The binder covered a two-part surface on a cell division protein from Frankiaceae: a leucine-rich helix, and a neighbouring patch of strands and loops fringed with acidic side chains. All structures and binding effects described here were predicted by computer, and none was measured.

Target sequence: MLGKDVTAEFVVDDASSRGRITVFQICWGARDPLAVSMTLVSRPEHPALPQGSWVAPRDTLRAGLETAVGDGDVRIGPDADRRGVRLDLVHGDRQSVVVVAASSLRSFLDRTERLVPTGQEHTEQELDAVLADLLRT

Starting binder: MSEEYEEKAKKIRDAFDKFFEKKYNKYKKANENSPGLIKSYKKAIKSHFSKKFDKVIKELKEQFSQ

Co-folded model of the target and the binder:
């Protein structure tokens, strides 16, 4: 399981006819299976264009395929076209909006689940065991 | 609330705090060159586990209300 990463990349603004593409990248590693990292970057980079980095729990992204949820600076939910998923990404006083295909995000999450299934994360199991002991009457 | 409730609630809070601190310190060490990710991780994971903590405390309160 060491060194296993899952990545996906989404073109979210294609201005390649003007020499510019904006992409949304998501990455997950088996070393921290609860957390998914996301970056928004324009190629070439430009200070006036959207860019940033965010983290969301894997469970939050999965729930976002079905309903609007959020944690920290990341909100996710079905787009008006339910084939898409809308992410609202906060950095400072600004917000970026990203829409990706729901099937693509689901495929990414399914790939991470094959490596480390939801509910089988080792550190969450340790916490859950401690909580069970404390809640026992 | 009873003394037993308060003792268990404190132990639950301590368990969540220890768990969060361990996860946060591990992430921070692994991503020390990415302060934006570290900041976003802290917010997201804190928010997520605060919601889980609230659910566990609600369950504990219900046990002591029966």
């Amino acid at each position: 399981m060491l060194g296993k990463d899952v990545t996906a990349e989404f073109v979210v603004d294609d201005a390649s006819s003007r020499g510019r593409i904006t992409v949304f990248q998501i990455c997950w590693g088996a070393r921290d299976p609860l957390a998914v990292s996301m970056t928004l970057v324009s190629r070439p980079e430009h200070p006036a264009l959207p860019q940033g980095s965010w983290v969301a729990p894997r469970d939050t992204l999965r729930a976002g395929l079905e309903t609007a949820v959020g944690d920290g600076d990341v909100r996710i939910g079905p787009d008006a076209d339910r084939r898409g998923v809308r992410l609202d990404l906060v950095h400072g006083d600004r917000q970026s909006v990203v829409v990706v295909a729901a099937s693509s995000l689901r495929s990414f999450l399914d790939r991470t689940e094959r490596l480390v299934p939801t509910g089988q994360e080792h550190t969450e199991q340790e916490l859950d065991a401690v909580l069970a002991d404390l809640l026992r009457t | 609330m009873s003394e037993e409730y308060e003792e268990k609630a404190k132990k639950i809070r301590d368990a969540f705090d220890k768990f969060f601190e361990k996860k946060y310190n591990k992430y921070k060490k692994a991503n020390e060159n990415s302060p934006g990710l570290i900041k976003s991780y802290k917010k997201a994971i804190k928010s997520h586990f605060s919601k889980k903590f609230d659910k566990v405390i609600k369950e504990l309160k219900e046990q002591f209300s029966q």

The binder had 66 residues and two helices. Its I12, F16 and F19, on the first helix, lay against the target helix around L127 and L131. Its second helix ran from the target's strand at S53 to V55, past D71, to L135. Each design was made from and compared with the template, meaning the best design so far, initially the starting binder.

## Design 1: V56T

V56T left predicted affinity about the same. In the binder's second helix, valine had touched target L131 and L135, whereas the similarly sized but more polar threonine touched only L131. The edit was not kept.

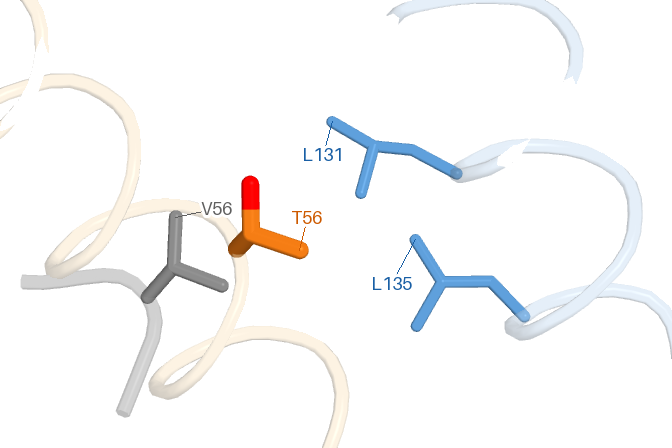
V56T beside target L131 and L135, with the old side chain gray, the new one orange and target residues blue. Only one of the repeated predictions is pictured each time, with dashes for its possible hydrogen bonds; the text follows the consensus of the predictions, so the two can differ.

## Design 2: V56K

V56K also made little difference to modelled binding. Lysine kept the contact with target L131, presumably through its hydrocarbon stem, and lost L135. Tolerance of both replacements suggested that this valine contributed little, and the template stayed unchanged.

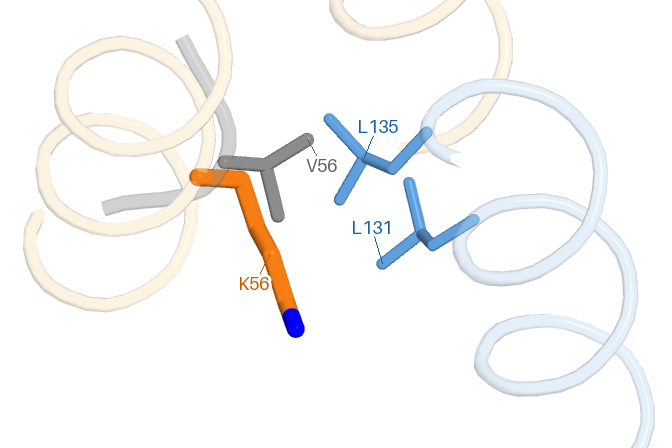
V56K with target L131 and L135.

## Design 3: L37F and H48W

Together, L37F and H48W were predicted to strengthen binding. Both sat in the second helix. Leucine had reached only target S53, while phenylalanine spread across target S37, T39, S53, W54 and V55. Histidine had met target P57 and D71; tryptophan kept P57, gave up D71, rested against L34 and E124, and hydrogen-bonded to D59.

The larger rings probably buried more surface, although neither edit could be credited separately. This design became the template.

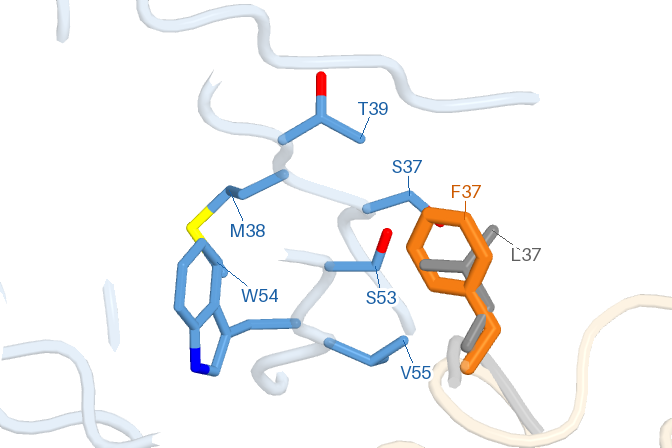
L37F among target S37, T39, S53, W54 and V55.

## Design 4: I12F and K23Q

Predicted affinity was far lower with I12F and K23Q. In the first helix, I12 had nestled against target L131 and L134, and K23 had formed a salt bridge with target D32. The variant could not be placed reliably, so its contacts were unknown. Crowding by the ring and loss of the charge pair were both plausible causes. Neither edit was kept.

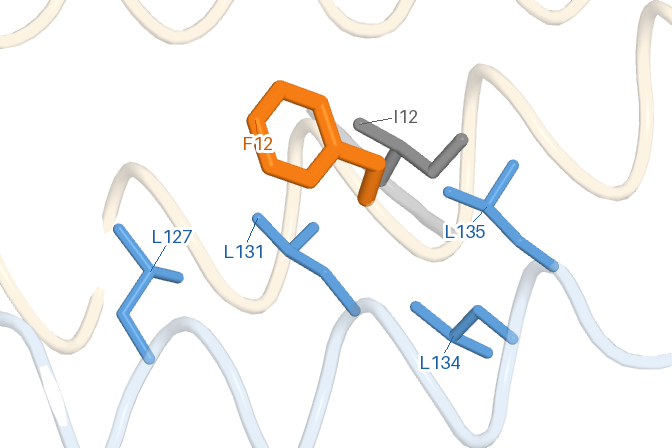
I12F laid onto the template's pose, near target L127, L131, L134 and L135.

## Design 5: I45M

With I45M, the modelled interaction was essentially unchanged. Isoleucine, in the second helix, had only grazed target L34 and A35, while the longer, flexible methionine settled against L34 and P57. Binder A44 meanwhile lost target V55 and A56, perhaps offsetting that gain. The template retained isoleucine.

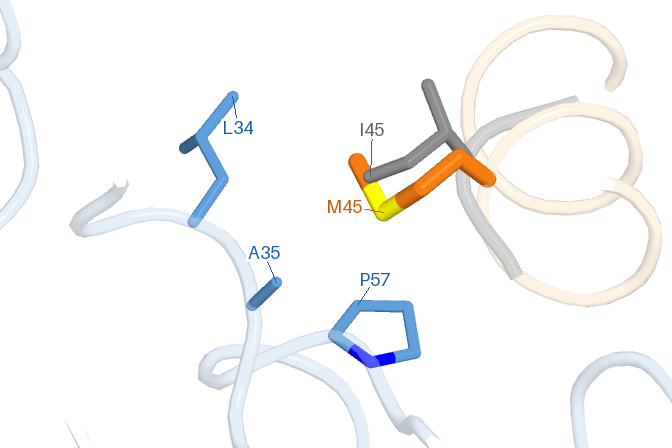
I45M beside target L34, A35 and P57.

## Design 6: I12E and K52R

The pair I12E and K52R was expected to hurt binding badly and was dropped. K52, in the second helix, had formed salt bridges with target E124 and D128. Arginine preserved the charge, whereas glutamate at binder position 12 put a charge where isoleucine had met target leucines. That made I12E the likelier cause, but no dependable structure emerged to support the inference.

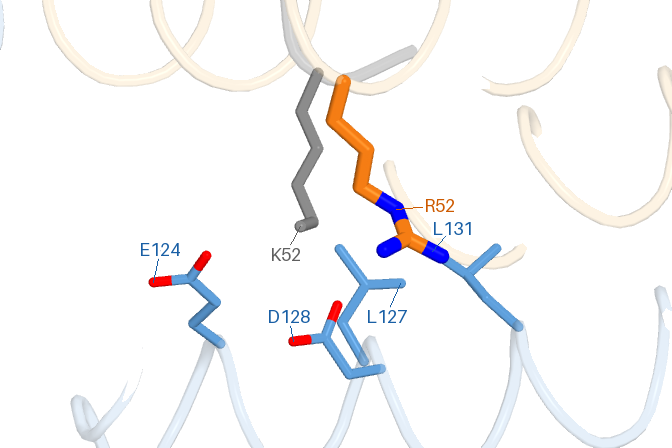
K52R overlaid on the template's pose, with target E124, L127, D128 and L131.

## Design 7: F19L and K52E

F19L with K52E was predicted to weaken binding greatly. The F19 ring had covered target E126, L127 and V130, and leucine offered less surface. Glutamate reversed the charge facing target E124 and D128, which might have turned attraction into repulsion. The binder's placement became uncertain, leaving both explanations open, and the template stood.

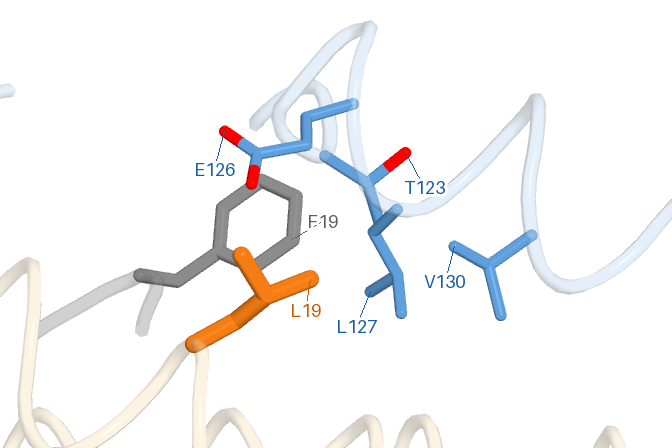
F19L with target T123, E126, L127 and V130.

## Design 8: F16I and S40Y

The modelled interaction got much weaker with F16I and S40Y. Isoleucine still touched target L127 and L131, as phenylalanine had. Serine had fitted against target W54 and V55, hydrogen-bonding to the V55 backbone, but tyrosine lay on P57 instead. The binder shifted, and its F37 lost target S37 and T39. Tyrosine may have been too bulky, though F16I could have contributed. Both edits were discarded.

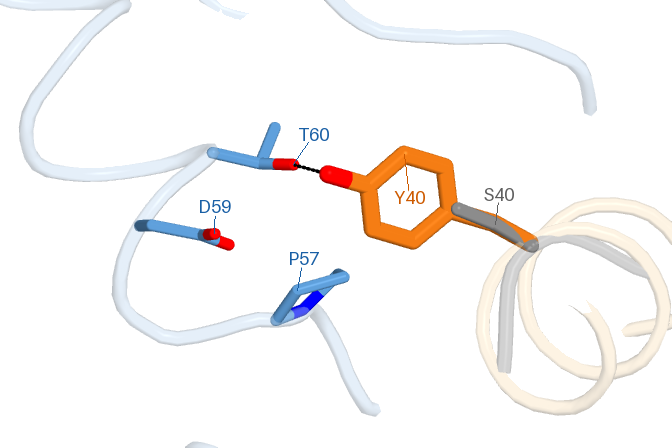
S40Y near target P57, D59 and T60, with the template laid onto the new pose.

## Design 9: F16L and W48T

Combining F16L and W48T was predicted to diminish binding sharply. Leucine retained target L127 and L131. Threonine reached only target L34, giving up tryptophan's contacts with P57, E124 and D59. Elsewhere, binder I12 lost target L131. Shrinking two aromatic side chains probably loosened the packing, and the template kept both rings.

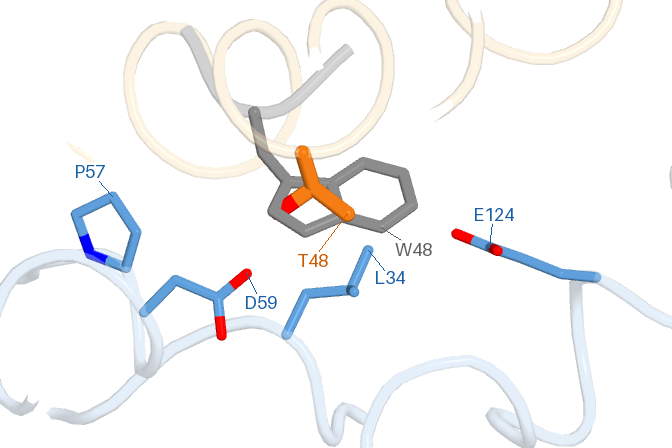
W48T with target L34, P57, D59 and E124.

## Design 10: S34D

S34D alone gave far lower predicted affinity. This serine, in the binder's loop, had no stable contact with the target, and aspartate merely brushed target S53, so direct contacts did not explain the result. Binder F37, Y41 and K43 lost packing against target T39, D32 and D73 respectively, suggesting an indirect disturbance. Serine stayed.

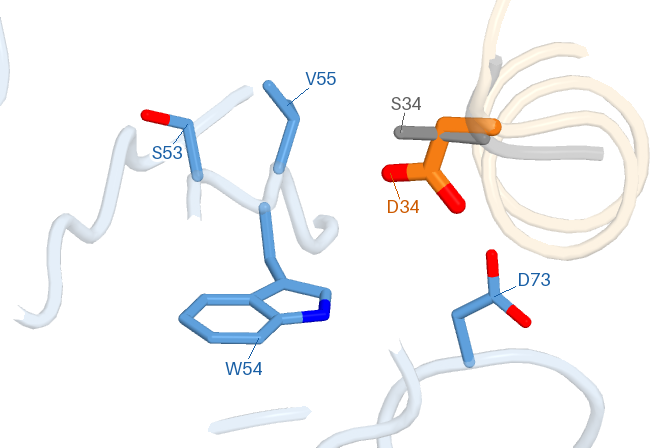
S34D near target S53, W54, V55 and D73, with the template laid onto the new pose.

## Design 11: S40V

S40V was expected to hurt binding severely, and it was not adopted. No trustworthy arrangement of the complex was found. Valine is branched and lacks the hydroxyl that probably made serine's hydrogen bond to the backbone of target V55. As with tyrosine, the result fitted a tight site suited to a small polar residue, and here the edit was isolated.

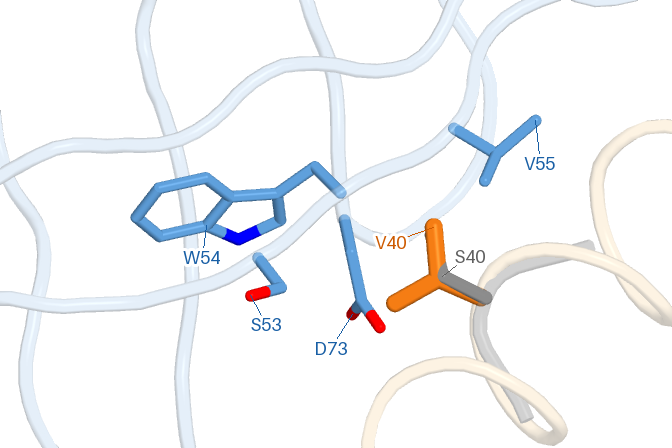
S40V superimposed on the template's pose, beside target S53, W54, V55 and D73.

## Design 12: I12Y and Q63N

With I12Y and Q63N, predicted affinity was much lower. Tyrosine introduced a large ring with a polar tip where isoleucine had met target L131 and L134. Asparagine shortened a side chain near the binder's end that had touched target T137. The model could not settle on a binding position, and neither edit was carried forward.

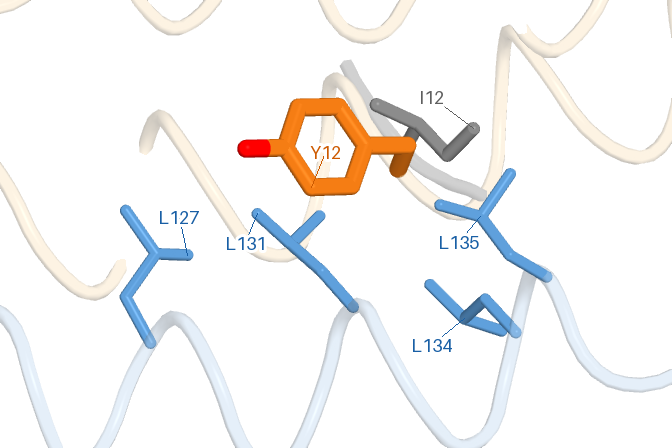
I12Y laid onto the template's pose, among target L127, L131, L134 and L135.

## Design 13: K51R

K51R was predicted to boost binding. In the template, this second-helix lysine had only skimmed target T60. Arginine formed salt bridges with target D59 and D71 and a hydrogen bond to T60. Its broad guanidinium group can donate hydrogen bonds in several directions, which likely suited this acidic cluster. The design became the template, carrying L37F, H48W and K51R.

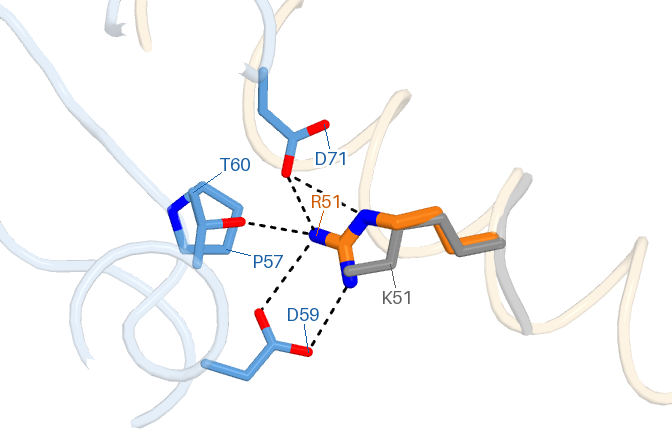
K51R with target P57, D59, T60 and D71.

## Design 14: A44W and W48Y

A44W and W48Y made the modelled interaction far weaker. Alanine had sat close against target V55, A56 and P57, but the new tryptophan reached L34 and D59 instead. One helical turn away, tyrosine touched and hydrogen-bonded to target E124 while losing L34 and P57. Binder K23 also lost its salt bridge to target D32. Added bulk may have disrupted the close fit, though the edits were not separated. Both were set aside.

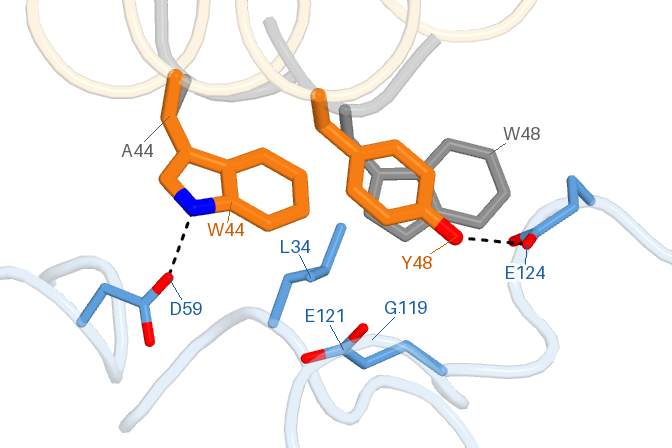
A44W and W48Y near target L34, D59 and E124, with the template laid onto the new pose.

## Design 15: I12W and R51D

I12W plus R51D was predicted to weaken binding drastically, so the template stood. New contacts could not be assigned with confidence. Tryptophan may have crowded the site where I12 met target L131, and aspartate would likely have repelled target D59 and D71, arginine's former partners.

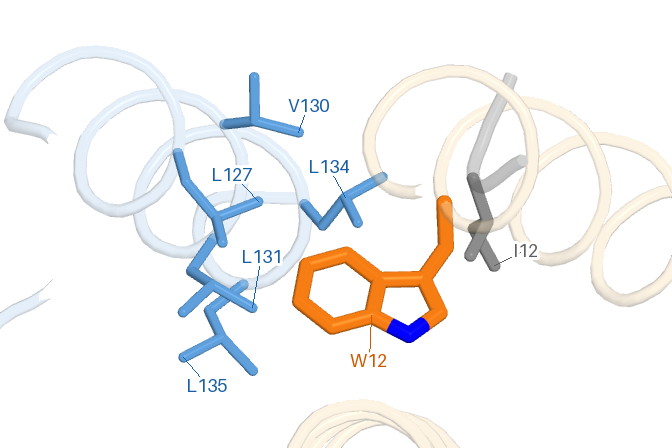
I12W with target L127, V130, L131, L134 and L135.

## Design 16: V56T

On the current template, V56T had no appreciable effect on predicted affinity. Valine had scarcely reached target L131, and threonine made fuller contact, while binder Q63 gained a hydrogen bond to the backbone of target L135. These additions apparently counted for little, and valine remained.

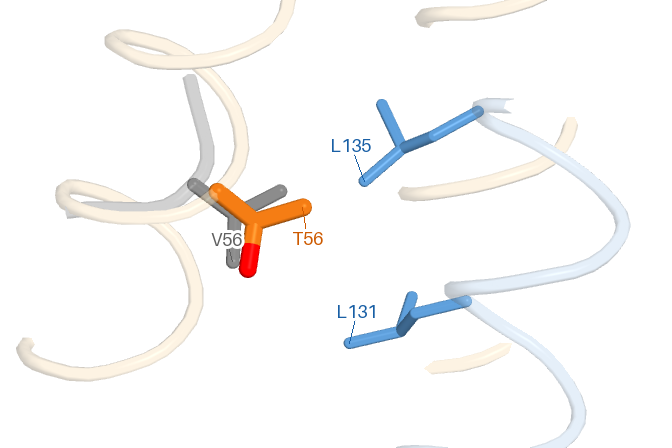
V56T beside target L131 and L135.

## What the target wants from a binder

Design 13 was the best overall. With L37F, H48W and K51R, its predicted affinity was far higher than that of the starting binder.

Final binder: MSEEYEEKAKKIRDAFDKFFEKKYNKYKKANENSPGFIKSYKKAIKSWFSRKFDKVIKELKEQFSQ

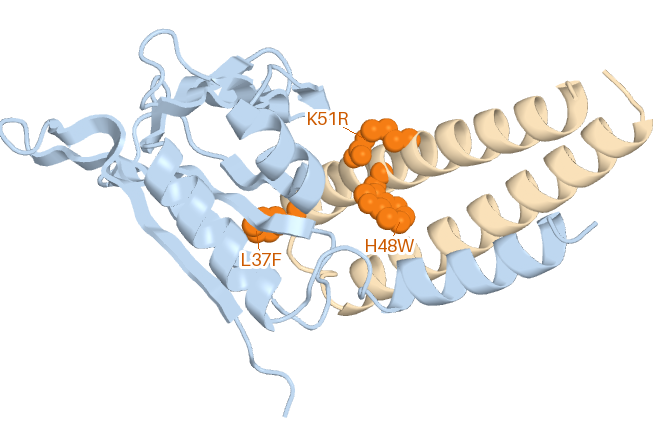
The final complex, with the target pale blue, the binder pale orange and the side chains from L37F, H48W and K51R as orange spheres.

Over the target's strands and loops, the predictions favored large aromatics at binder positions 37 and 48, with small residues between them: serine at 40 for the backbone of target V55, and probably alanine at 44. They favored arginine at binder position 51, facing target D59 and D71. Binder K23 and K52 supplied further salt bridges, while I12, F16 and F19 covered the target helix with hydrophobic side chains, although these residues were only ever edited in pairs.

Binder positions 45 and 56 tolerated the replacements tried without predicted gain. The predictions argued against valine at 40 and aspartate at 34. Less directly, they also disfavored bulk at 40 or 44, rings or a negative charge at 12, smaller side chains at 16, 19 or 48, and acidic residues at 51 or 52.